Q: What is the starting design, and how does it sit?

A: It is an antibody Fv against a RelE/ParE family toxin from Rhodospirillales.

Target: MAAVVIRPRAESDLRSIWRFIAADNPVAATAVYQTLRRRIDSLGDIPRLGPRRDDVKPGYRCLVEGAYLILYRLAPDGEGPVEVVEIVRVIDGRRHLSRLV

Starting design: VH: QVQLVQSGAEVKKPGSSVKVSCKASGGTFGDDDVGWVRQAPGQGLEWVGSVDNLFLTTNYARKFQGRVTITADKSSNIAYMELTSLRFEDTAVYYCARYEFHDSSDFFGDGQYIMDVWGQGTTVTVSS VL: QSALTQPPSASGSPGQSVTISCTGTYNDVGGSNYFSWYQQHAGKVPKLMIFEDSKRPSGVPDRFSGSKSGNTASLTVSGLQAEDEADYYCSSNLGIIDPIVFGGGTKLTVL

Folding the sequences together gives this model.
Amino acid sequence: MAAVVIRPRAESDLRSIWRFIAADNPVAATAVYQTLRRRIDSLGDIPRLGPRRDDVKPGYRCLVEGAYLILYRLAPDGEGPVEVVEIVRVIDGRRHLSRLV
Amino acid sequence: QVQLVQSGAEVKKPGSSVKVSCKASGGTFGDDDVGWVRQAPGQGLEWVGSVDNLFLTTNYARKFQGRVTITADKSSNIAYMELTSLRFEDTAVYYCARYEFHDSSDFFGDGQYIMDVWGQGTTVTVSS
Amino acid sequence: QSALTQPPSASGSPGQSVTISCTGTYNDVGGSNYFSWYQQHAGKVPKLMIFEDSKRPSGVPDRFSGSKSGNTASLTVSGLQAEDEADYYCSSNLGIIDPIVFGGGTKLTVL
């Protein structure tokens, strides 16, 4: 089981997502946040669940959850055992499609 | 302009507990984290832990795991740090600080927590 | 493993430049950790001087500058003045265990 580490920028992304939704609906904002956190945590069990996206940036993987994209990388990167899953960004996929898709 | 005001100095016996308060005045903590840093006499700064002011998730330095509890009450703008099983080496000035996260402009760049607002410090003396 | 190593002391004469180093013992793969620097005069609370390796908060003189190369951050104080005599602490979020780590501090003496 790999350790899941959320980089400060990804934590900021999660807080921004919460704040944006919570302006109108705090309950829905918390539900979305919790769903994203559970999805992120599952990468500890299945680190390679998100496909590689070396076309976006070498060594990155992308996992879809609803309207959001979870950008992450593995350490060590390669085919061996994974020690760490590092969450780099959590972004709105609709806003950033031209950069990633 | 926000200021952090901490509770007064405390003298405690070994084995007892201390709870230090940190109140935001002239503003609020907002959604920034609240952290605690201590400094023993003649020594450097040592991070104790923090609380996420949005979700109240805590993070404690490994040295203090099991002895420290950090809480926040967003409605009153007060954060607390409680340290139990006090020892002589816990004698220190305890600071609270508001953490502000500063995003990088680069899409793949990280950011950094900075401590831009510090409380005045609370002296905790542990003696027999 | 993350720890920040600073020299315990540094000194310079008025008008000279002094550089204080801060070296981490671990860095994550492919990531860049940002360093910050805090100044603490005797009996005072710490003050943020540099963040994101080289940026100055409003009100900090431009004679304070920061840089980073690899795992080593540097704080340079040029045009040294008597008021610069203080303790200086680097800080970073090195490693995956602690979000904030302080160096041991450097006492800067103005001769």
């Amino acid at each position: 089981m790999a350790a899941v580490v959320i980089r400060p920028r990804a934590e900021s992304d999660l807080r921004s997502i919460w704040r944006f939704i919570a302006a109108d609906n705090p309950v829905a904002a918390t539900a979305v946040y919790q769903t994203l956190r559970r999805r992120i945590d599952s990468l500890g069990d299945i680190p390679r669940l998100g496909p590689r996206r070396d076309d976006v940036k070498p060594g990155y993987r992308c996992l879809v959850e609803g309207a959001y994209l979870i950008l992450y990388r593995l350490a060590p990167d390669g085919e061996g055992p994974v020690e760490v899953v590092e969450i780099v960004r959590v972004i709105d996929g609709r806003r950033h499609l031209s950069r990633l898709v | 302009q926000v200021q952090l005001v901490q509770s007064g100095a405390e003298v405690k016996k070994p084995g007892s507990s201390v709870k230090v308060s940190c109140k935001a005045s002239g503003g609020t903590f907002g959604d920034d984290d609240v952290g605690w840093v201590r400094q023993a006499p003649g020594q450097g700064l040592e991070w104790v832990g923090s609380v996420d002011n949005l979700f109240l998730t805590t993070n404690y330095a490994r040295k203090f795991q099991g002895r420290v509890t950090i809480t926040a009450d967003k409605s009153s703008n007060i954060a607390y740090m409680e340290l139990t099983s006090l020892r002589f080496e816990d004698t220190a000035v305890y600071y609270c600080a508001r953490y502000e996260f500063h995003d990088s402009s680069d899409f793949f760049g990280d950011g950094q927590y900075i401590m831009d607002v510090w409380g005045q410090g609370t002296t905790v003396t542990v003696s027999s | 493993q993350s720890a920040l190593t600073q020299p315990p002391s540094a000194s310079g004469s008025p008008g000279q430049s002094v550089t204080i180093s801060c070296t981490g013992t671990y860095n994550d793969v492919g990531g860049s950790n940002y360093f910050s620097w805090y100044q603490q005069h005797a009996g005072k609370v710490p003050k943020l001087m540099i963040f994101e390796d080289s940026k100055r908060p409003s009100g900090v003189p431009d004679r304070f500058s920061g840089s980073k190369s690899g795992n080593t951050a540097s704080l340079t104080v040029s045009g040294l003045q008597a008021e610069d005599e203080a303790d200086y602490y680097c800080s970073s979020n090195l490693g995956i265990i602690d979000p904030i780590v302080f160096g041991g501090g450097t006492k800067l003496t103005v001769l």

Numbering is sequential along each chain. The heavy-chain CDR-H3 loop lies across target Arg7, Pro8 and Arg9 and reaches a patch around Tyr60 and Leu71, while CDR-H1 and CDR-H2 meet the helix bearing target Arg15, Trp18 and Arg19. All structures, and all verdicts on binding, are computed rather than measured. Each trial is compared with the parent, the best design so far.

Q: What comes of arginine in place of heavy-chain Asp106 and methionine in place of heavy-chain Tyr113, both in CDR-H3?

A: The variant ranks far lower. The aspartate has a backbone hydrogen bond with target Arg9, and the tyrosine grazes Pro8. The variant cannot be placed reliably, so repulsion between the arginines is only a guess.

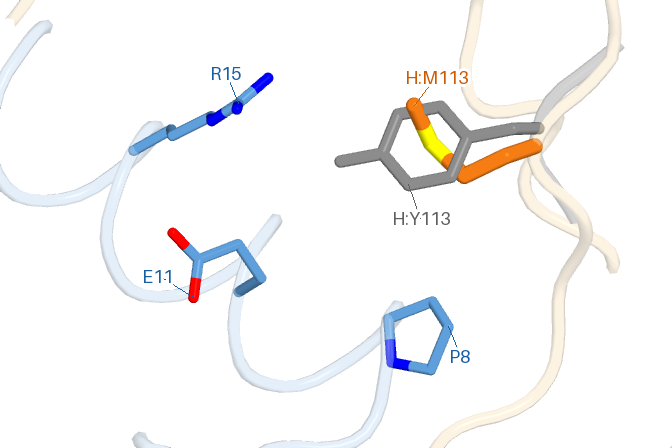
Methionine replacing heavy-chain Tyr113, overlaid on the parent's pose near target Pro8, Glu11 and Arg15, with the old side chain gray, the new orange and the target blue. Throughout, dashed lines are the polar contacts of just the one model drawn; some don't hold up in repeat predictions, and the text doesn't count them.

Q: What about tryptophan in place of heavy-chain Phe108, in CDR-H3, with tyrosine in place of light-chain Ile97, in CDR-L3?

A: This ranks higher and becomes the parent. Tryptophan keeps the packing against target Val56, Lys57 and Tyr60 and adds Leu71. Tyrosine reaches target Val84, where isoleucine has no lasting contact. Either larger side chain may help by covering more nonpolar surface.

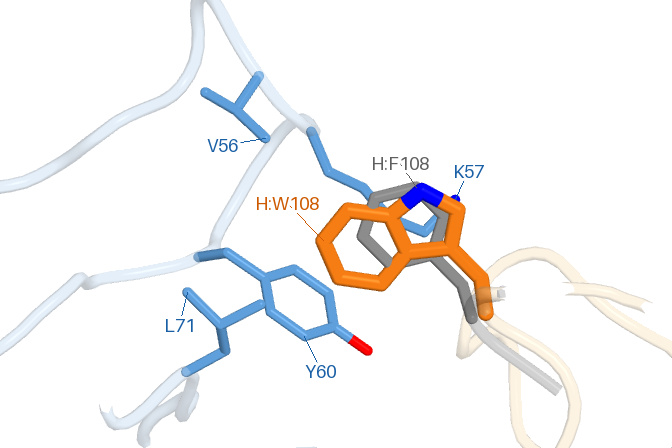
Tryptophan replacing heavy-chain Phe108, with target Val56, Lys57, Tyr60 and Leu71.

Q: And glutamate in place of heavy-chain Asp103, in CDR-H3, with tyrosine in place of light-chain Gly31, in CDR-L1?

A: The calculation favors the pair, and both carry forward. Glutamate retains the salt bridge to target Arg9 and hydrogen bond to Ser12, and now packs against Ser12, though it nears the like-charged Asp13. Unlike glycine, tyrosine packs and hydrogen-bonds with target Arg7, Arg73 and Glu86. Added reach plausibly helps at either site.

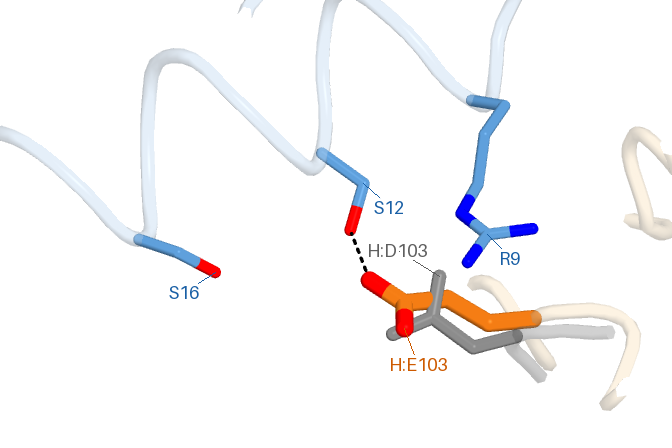
Glutamate replacing heavy-chain Asp103, with target Arg9, Ser12 and Ser16.

Q: How does CDR-H3 take tyrosine in place of heavy-chain Phe101 and alanine in place of heavy-chain Gly109?

A: They are strongly disfavored. Tyrosine keeps target Pro8 and Ser12 but loses the packing on Arg9, while alanine preserves glycine's backbone bond to Arg9. An added hydroxyl or methyl may crowd the loop.

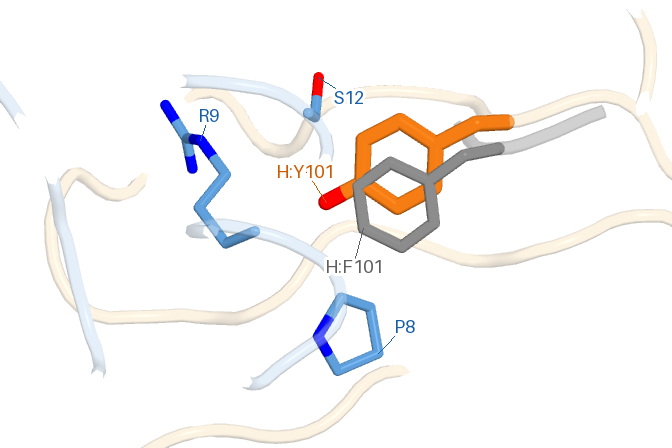
Tyrosine replacing heavy-chain Phe101, with target Pro8, Arg9 and Ser12.

Q: What of leucine in place of heavy-chain Phe55, in CDR-H2, and tyrosine in place of heavy-chain Phe107, in CDR-H3?

A: The design ranks much lower. Leucine still meets target Arg15, Trp18 and Tyr33. Tyrosine holds target Arg89 and gains Arg99 but gives up Leu71, Ile91 and Leu100, suggesting that a hydroxyl suits this nonpolar patch poorly.

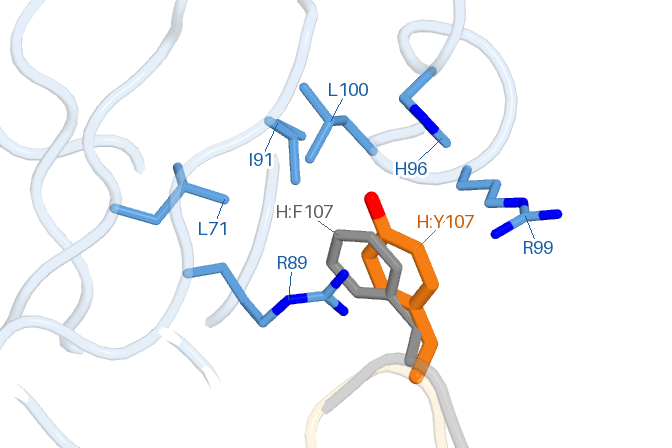
Tyrosine replacing heavy-chain Phe107, with target Leu71, Arg89, Ile91, His96, Arg99 and Leu100.

Q: Suppose aspartate goes in place of heavy-chain Glu103 and phenylalanine in place of heavy-chain Trp108?

A: These reversions are heavily disfavored. Aspartate loses the salt bridge to target Arg9 and the hydrogen bond to Ser12, whereas phenylalanine keeps tryptophan's packing partners. The shorter acid may be the cost, but it is not tested alone.

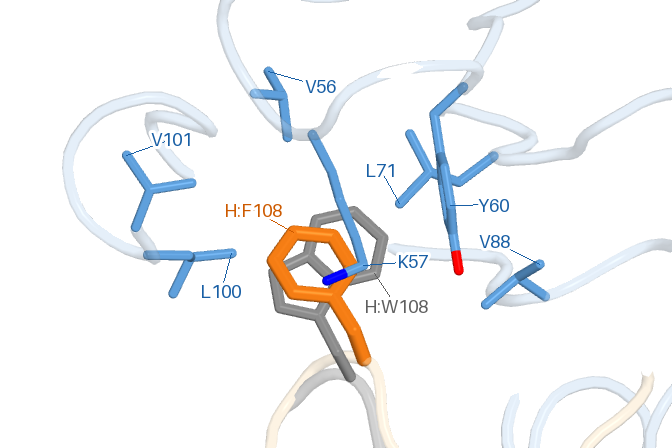
Phenylalanine replacing heavy-chain Trp108, with target Val56, Lys57, Tyr60, Leu71, Val88, Leu100 and Val101.

Q: What about serine in place of light-chain Asp28, in CDR-L1, and glycine in place of light-chain Tyr97?

A: That ranks lower. The aspartate's salt bridge to target Arg73 disappears, as does the tyrosine's packing on Val5 and Val84. Both replacements seem too small to reach the target.

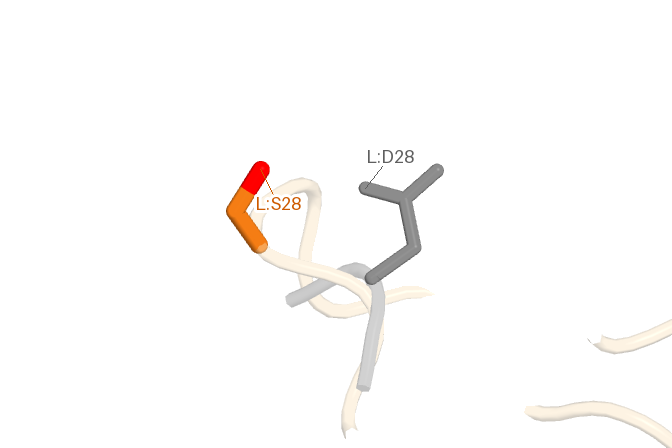
Serine replacing light-chain Asp28, with the old binder overlaid on the new pose and no target residue near enough to draw.

Q: And aspartate in place of light-chain Val29, in CDR-L1, with glycine in place of light-chain Leu94, in CDR-L3?

A: The variant ranks higher, making it the new parent. Neither old residue contacts the target steadily, nor does the glycine, and the aspartate only brushes target Lys57 and Arg73. Direct contacts explain little here, though favorable charge or a resettling of the loops might contribute.

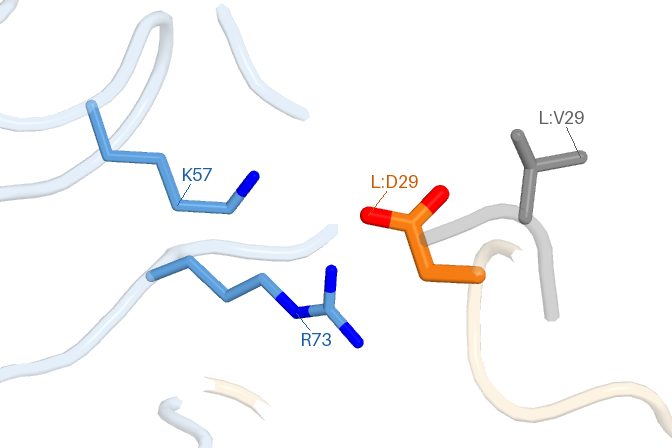
Aspartate replacing light-chain Val29, with target Lys57 and Arg73.

Q: What follows from serine in place of heavy-chain Asp31, in CDR-H1, and tryptophan in place of heavy-chain Phe107?

A: The calculation disfavors them. Neutral serine forfeits the packing and salt bridge with target Arg19. Tryptophan keeps phenylalanine's contacts and adds target Arg99, so the lost charge pair is the more visible suspect.

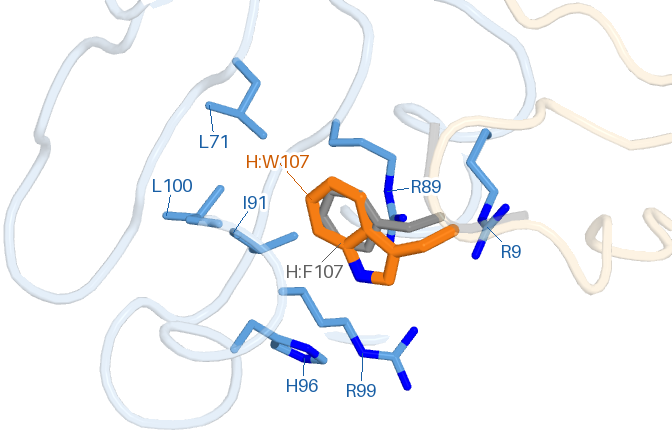
Tryptophan replacing heavy-chain Phe107, with target Arg9, Leu71, Arg89, Ile91, His96, Arg99 and Leu100.

Q: How about glutamate in place of heavy-chain Asp31 and proline in place of light-chain Tyr97?

A: This ranks below the parent. Glutamate keeps the salt bridge to target Arg19 but not the packing, and proline loses tyrosine's faint touch on Val84. Charge alone may not suffice, or proline may distort CDR-L3.

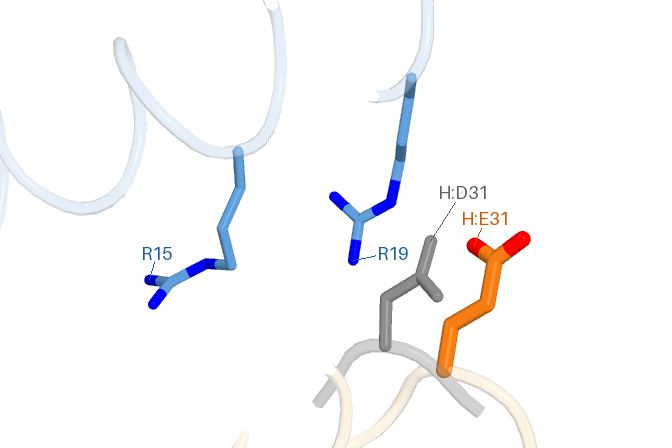
Glutamate replacing heavy-chain Asp31, with target Arg15 and Arg19.

Q: On the present parent, how do aspartate in place of heavy-chain Glu103 and phenylalanine in place of heavy-chain Trp108 fare?

A: They rank lower, by less than before. This time aspartate keeps its bonds to target Arg9 and Ser12, while phenylalanine loses Leu71 and a backbone bond to Arg7. The pair is disfavored on both parents, but the contacts point to no consistent culprit.

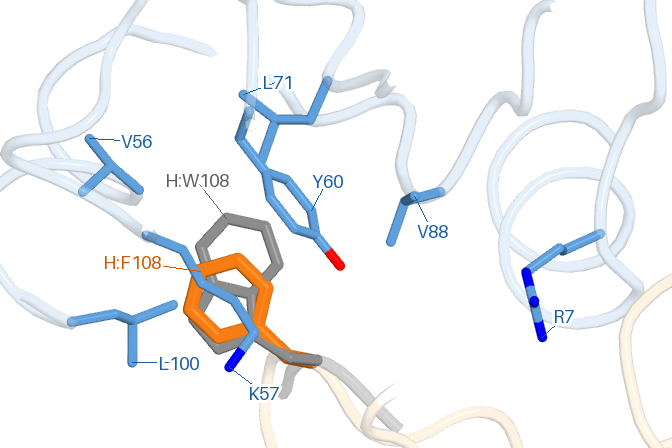
Phenylalanine replacing heavy-chain Trp108, with target Arg7, Val56, Lys57, Tyr60, Leu71, Val88 and Leu100.

Q: What happens with aspartate in place of heavy-chain Phe101 and glutamate in place of heavy-chain Tyr113?

A: The result ranks far lower. Both acids form salt bridges with target Arg15, but the rings' packing on Pro8 is gone, along with phenylalanine's on Arg9 and Ser12. The glutamate also approaches target Glu11. New charge pairs apparently cannot replace the aromatic cover.

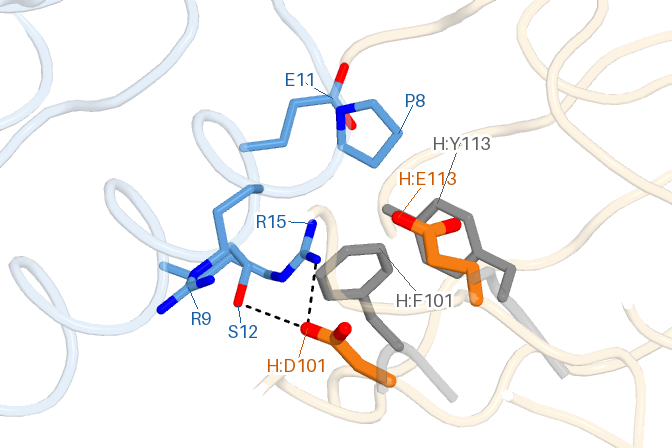
Aspartate and glutamate replacing heavy-chain Phe101 and Tyr113, with target Pro8, Arg9, Glu11, Ser12 and Arg15.

Q: And tyrosine in place of heavy-chain Phe107 with phenylalanine in place of light-chain Tyr97?

A: The combination is disfavored. The new tyrosine hydrogen-bonds to target His96 but again leaves Leu71 and Ile91, consistent with a poor fit for the hydroxyl. The light-chain ring stays marginal, skimming target Val5 and Val84.

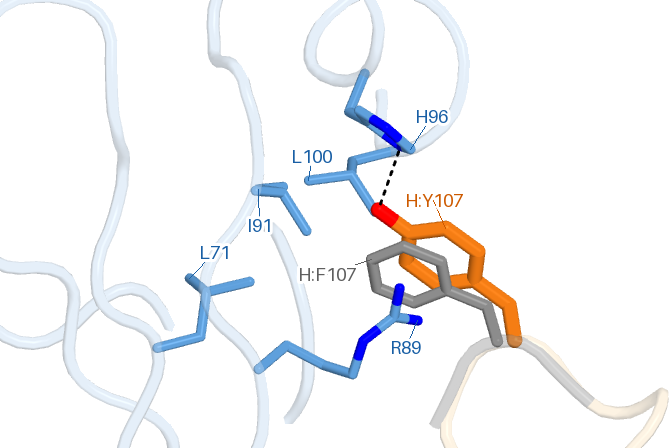
Tyrosine replacing heavy-chain Phe107, with target Leu71, Arg89, Ile91, His96 and Leu100.

Q: What about isoleucine in place of heavy-chain Phe101 and alanine in place of heavy-chain Ser104, in CDR-H3?

A: They rank lower. Isoleucine trades target Arg9 for Glu11, alanine loses serine's backbone bond to Arg9, and heavy-chain Glu103 loses its salt bridge there too. Every replacement tried for heavy-chain Phe101 gives up packing on Arg9, which suggests that contact matters.

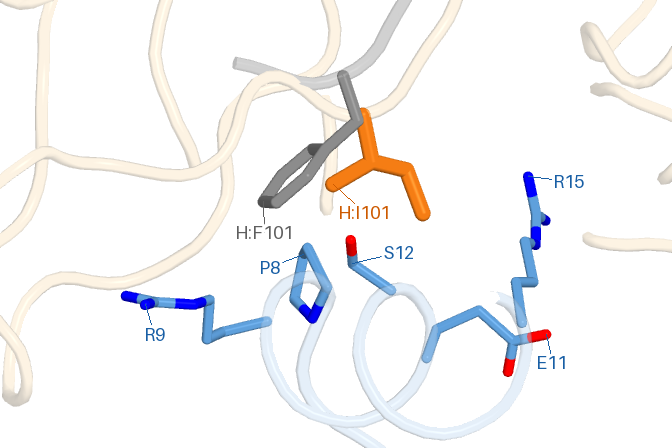
Isoleucine replacing heavy-chain Phe101, with target Pro8, Arg9, Glu11, Ser12 and Arg15.

Q: What do aspartate in place of heavy-chain Phe55 and arginine in place of heavy-chain Tyr113 do?

A: The calculation strongly disfavors them. Phenylalanine packs against target Leu14, Arg15, Trp18 and Tyr33, whereas aspartate merely grazes Tyr33 and Arg37. Arginine keeps only a trace of the contact with target Pro8. Charged side chains probably cover these surfaces poorly.

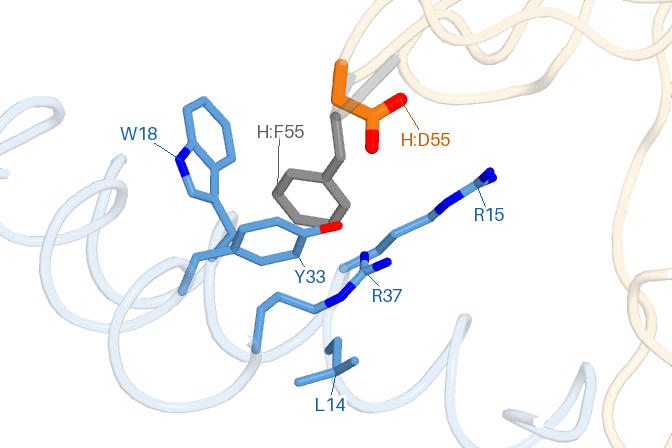
Aspartate replacing heavy-chain Phe55, with target Leu14, Arg15, Trp18, Tyr33 and Arg37.

Q: And glycine in place of heavy-chain Asp31 with arginine in place of heavy-chain Asp110, in CDR-H3?

A: This ranks lower. Glycine surrenders the packing and salt bridge with target Arg19. Arginine pairs with target Glu86, but loses Pro8 and the bond to Arg9's backbone, and sits near Arg7 and Arg73, which likely repel it.

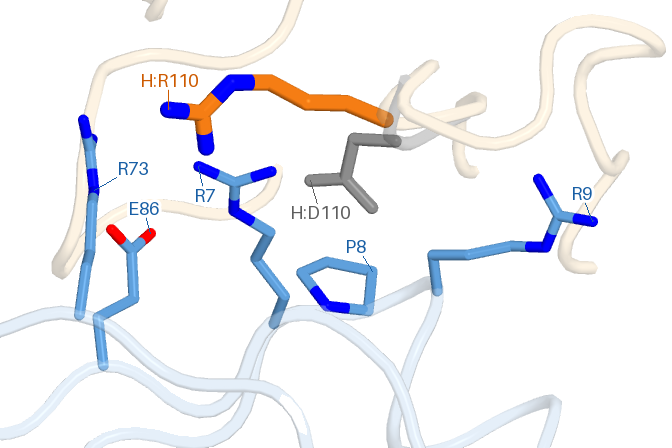
Arginine replacing heavy-chain Asp110, with target Arg7, Pro8, Arg9, Arg73 and Glu86.

Q: Which design is best overall?

A: The parent from the eighth trial, which ranks far higher than the start. It carries heavy-chain Glu103 and Trp108 and light-chain Asp29, Tyr31, Gly94 and Tyr97. In its confidently predicted interface, light-chain Tyr31 has shifted to target Lys57, and light-chain Asp28 pairs with target Arg7.

Final design: VH: QVQLVQSGAEVKKPGSSVKVSCKASGGTFGDDDVGWVRQAPGQGLEWVGSVDNLFLTTNYARKFQGRVTITADKSSNIAYMELTSLRFEDTAVYYCARYEFHESSDFWGDGQYIMDVWGQGTTVTVSS VL: QSALTQPPSASGSPGQSVTISCTGTYNDDGYSNYFSWYQQHAGKVPKLMIFEDSKRPSGVPDRFSGSKSGNTASLTVSGLQAEDEADYYCSSNGGIYDPIVFGGGTKLTVL

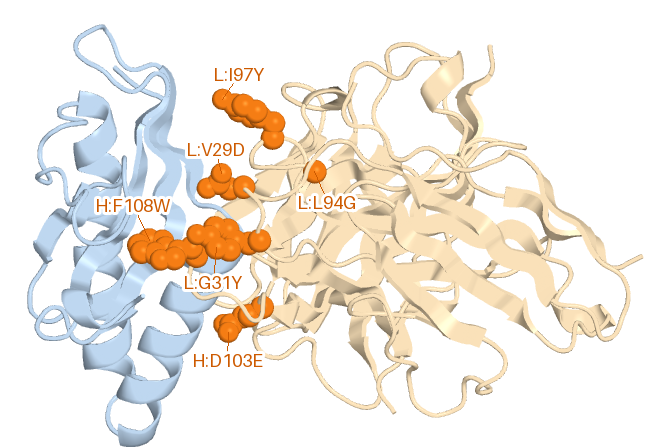
The whole final complex, target pale blue and binder pale orange, with side chains that differ from the start as orange spheres.

Q: What does this target want from a binder?

A: The predictions favor acids facing its arginines: heavy-chain Asp31 at target Arg19, heavy-chain Asp33 and Asp52 at Arg15, heavy-chain Glu103 at Arg9, and heavy-chain Asp110 and light-chain Asp28 near Arg7.

They also favor aromatic cover: heavy-chain Phe55 on target Trp18 and Tyr33, heavy-chain Phe101 and Tyr113 on Pro8, heavy-chain Phe107 on Leu71 and Ile91, and heavy-chain Trp108 on the Val56 to Tyr60 loop. Tyrosines at light-chain 31 and 97 extend the edge.

They disfavor adding arginine to CDR-H3, swapping rings for charges, adding hydroxyls to heavy-chain Phe101 or Phe107, and disturbing the backbone bonds around target Arg9. Since every trial pairs its edits, each single-position preference remains an inference.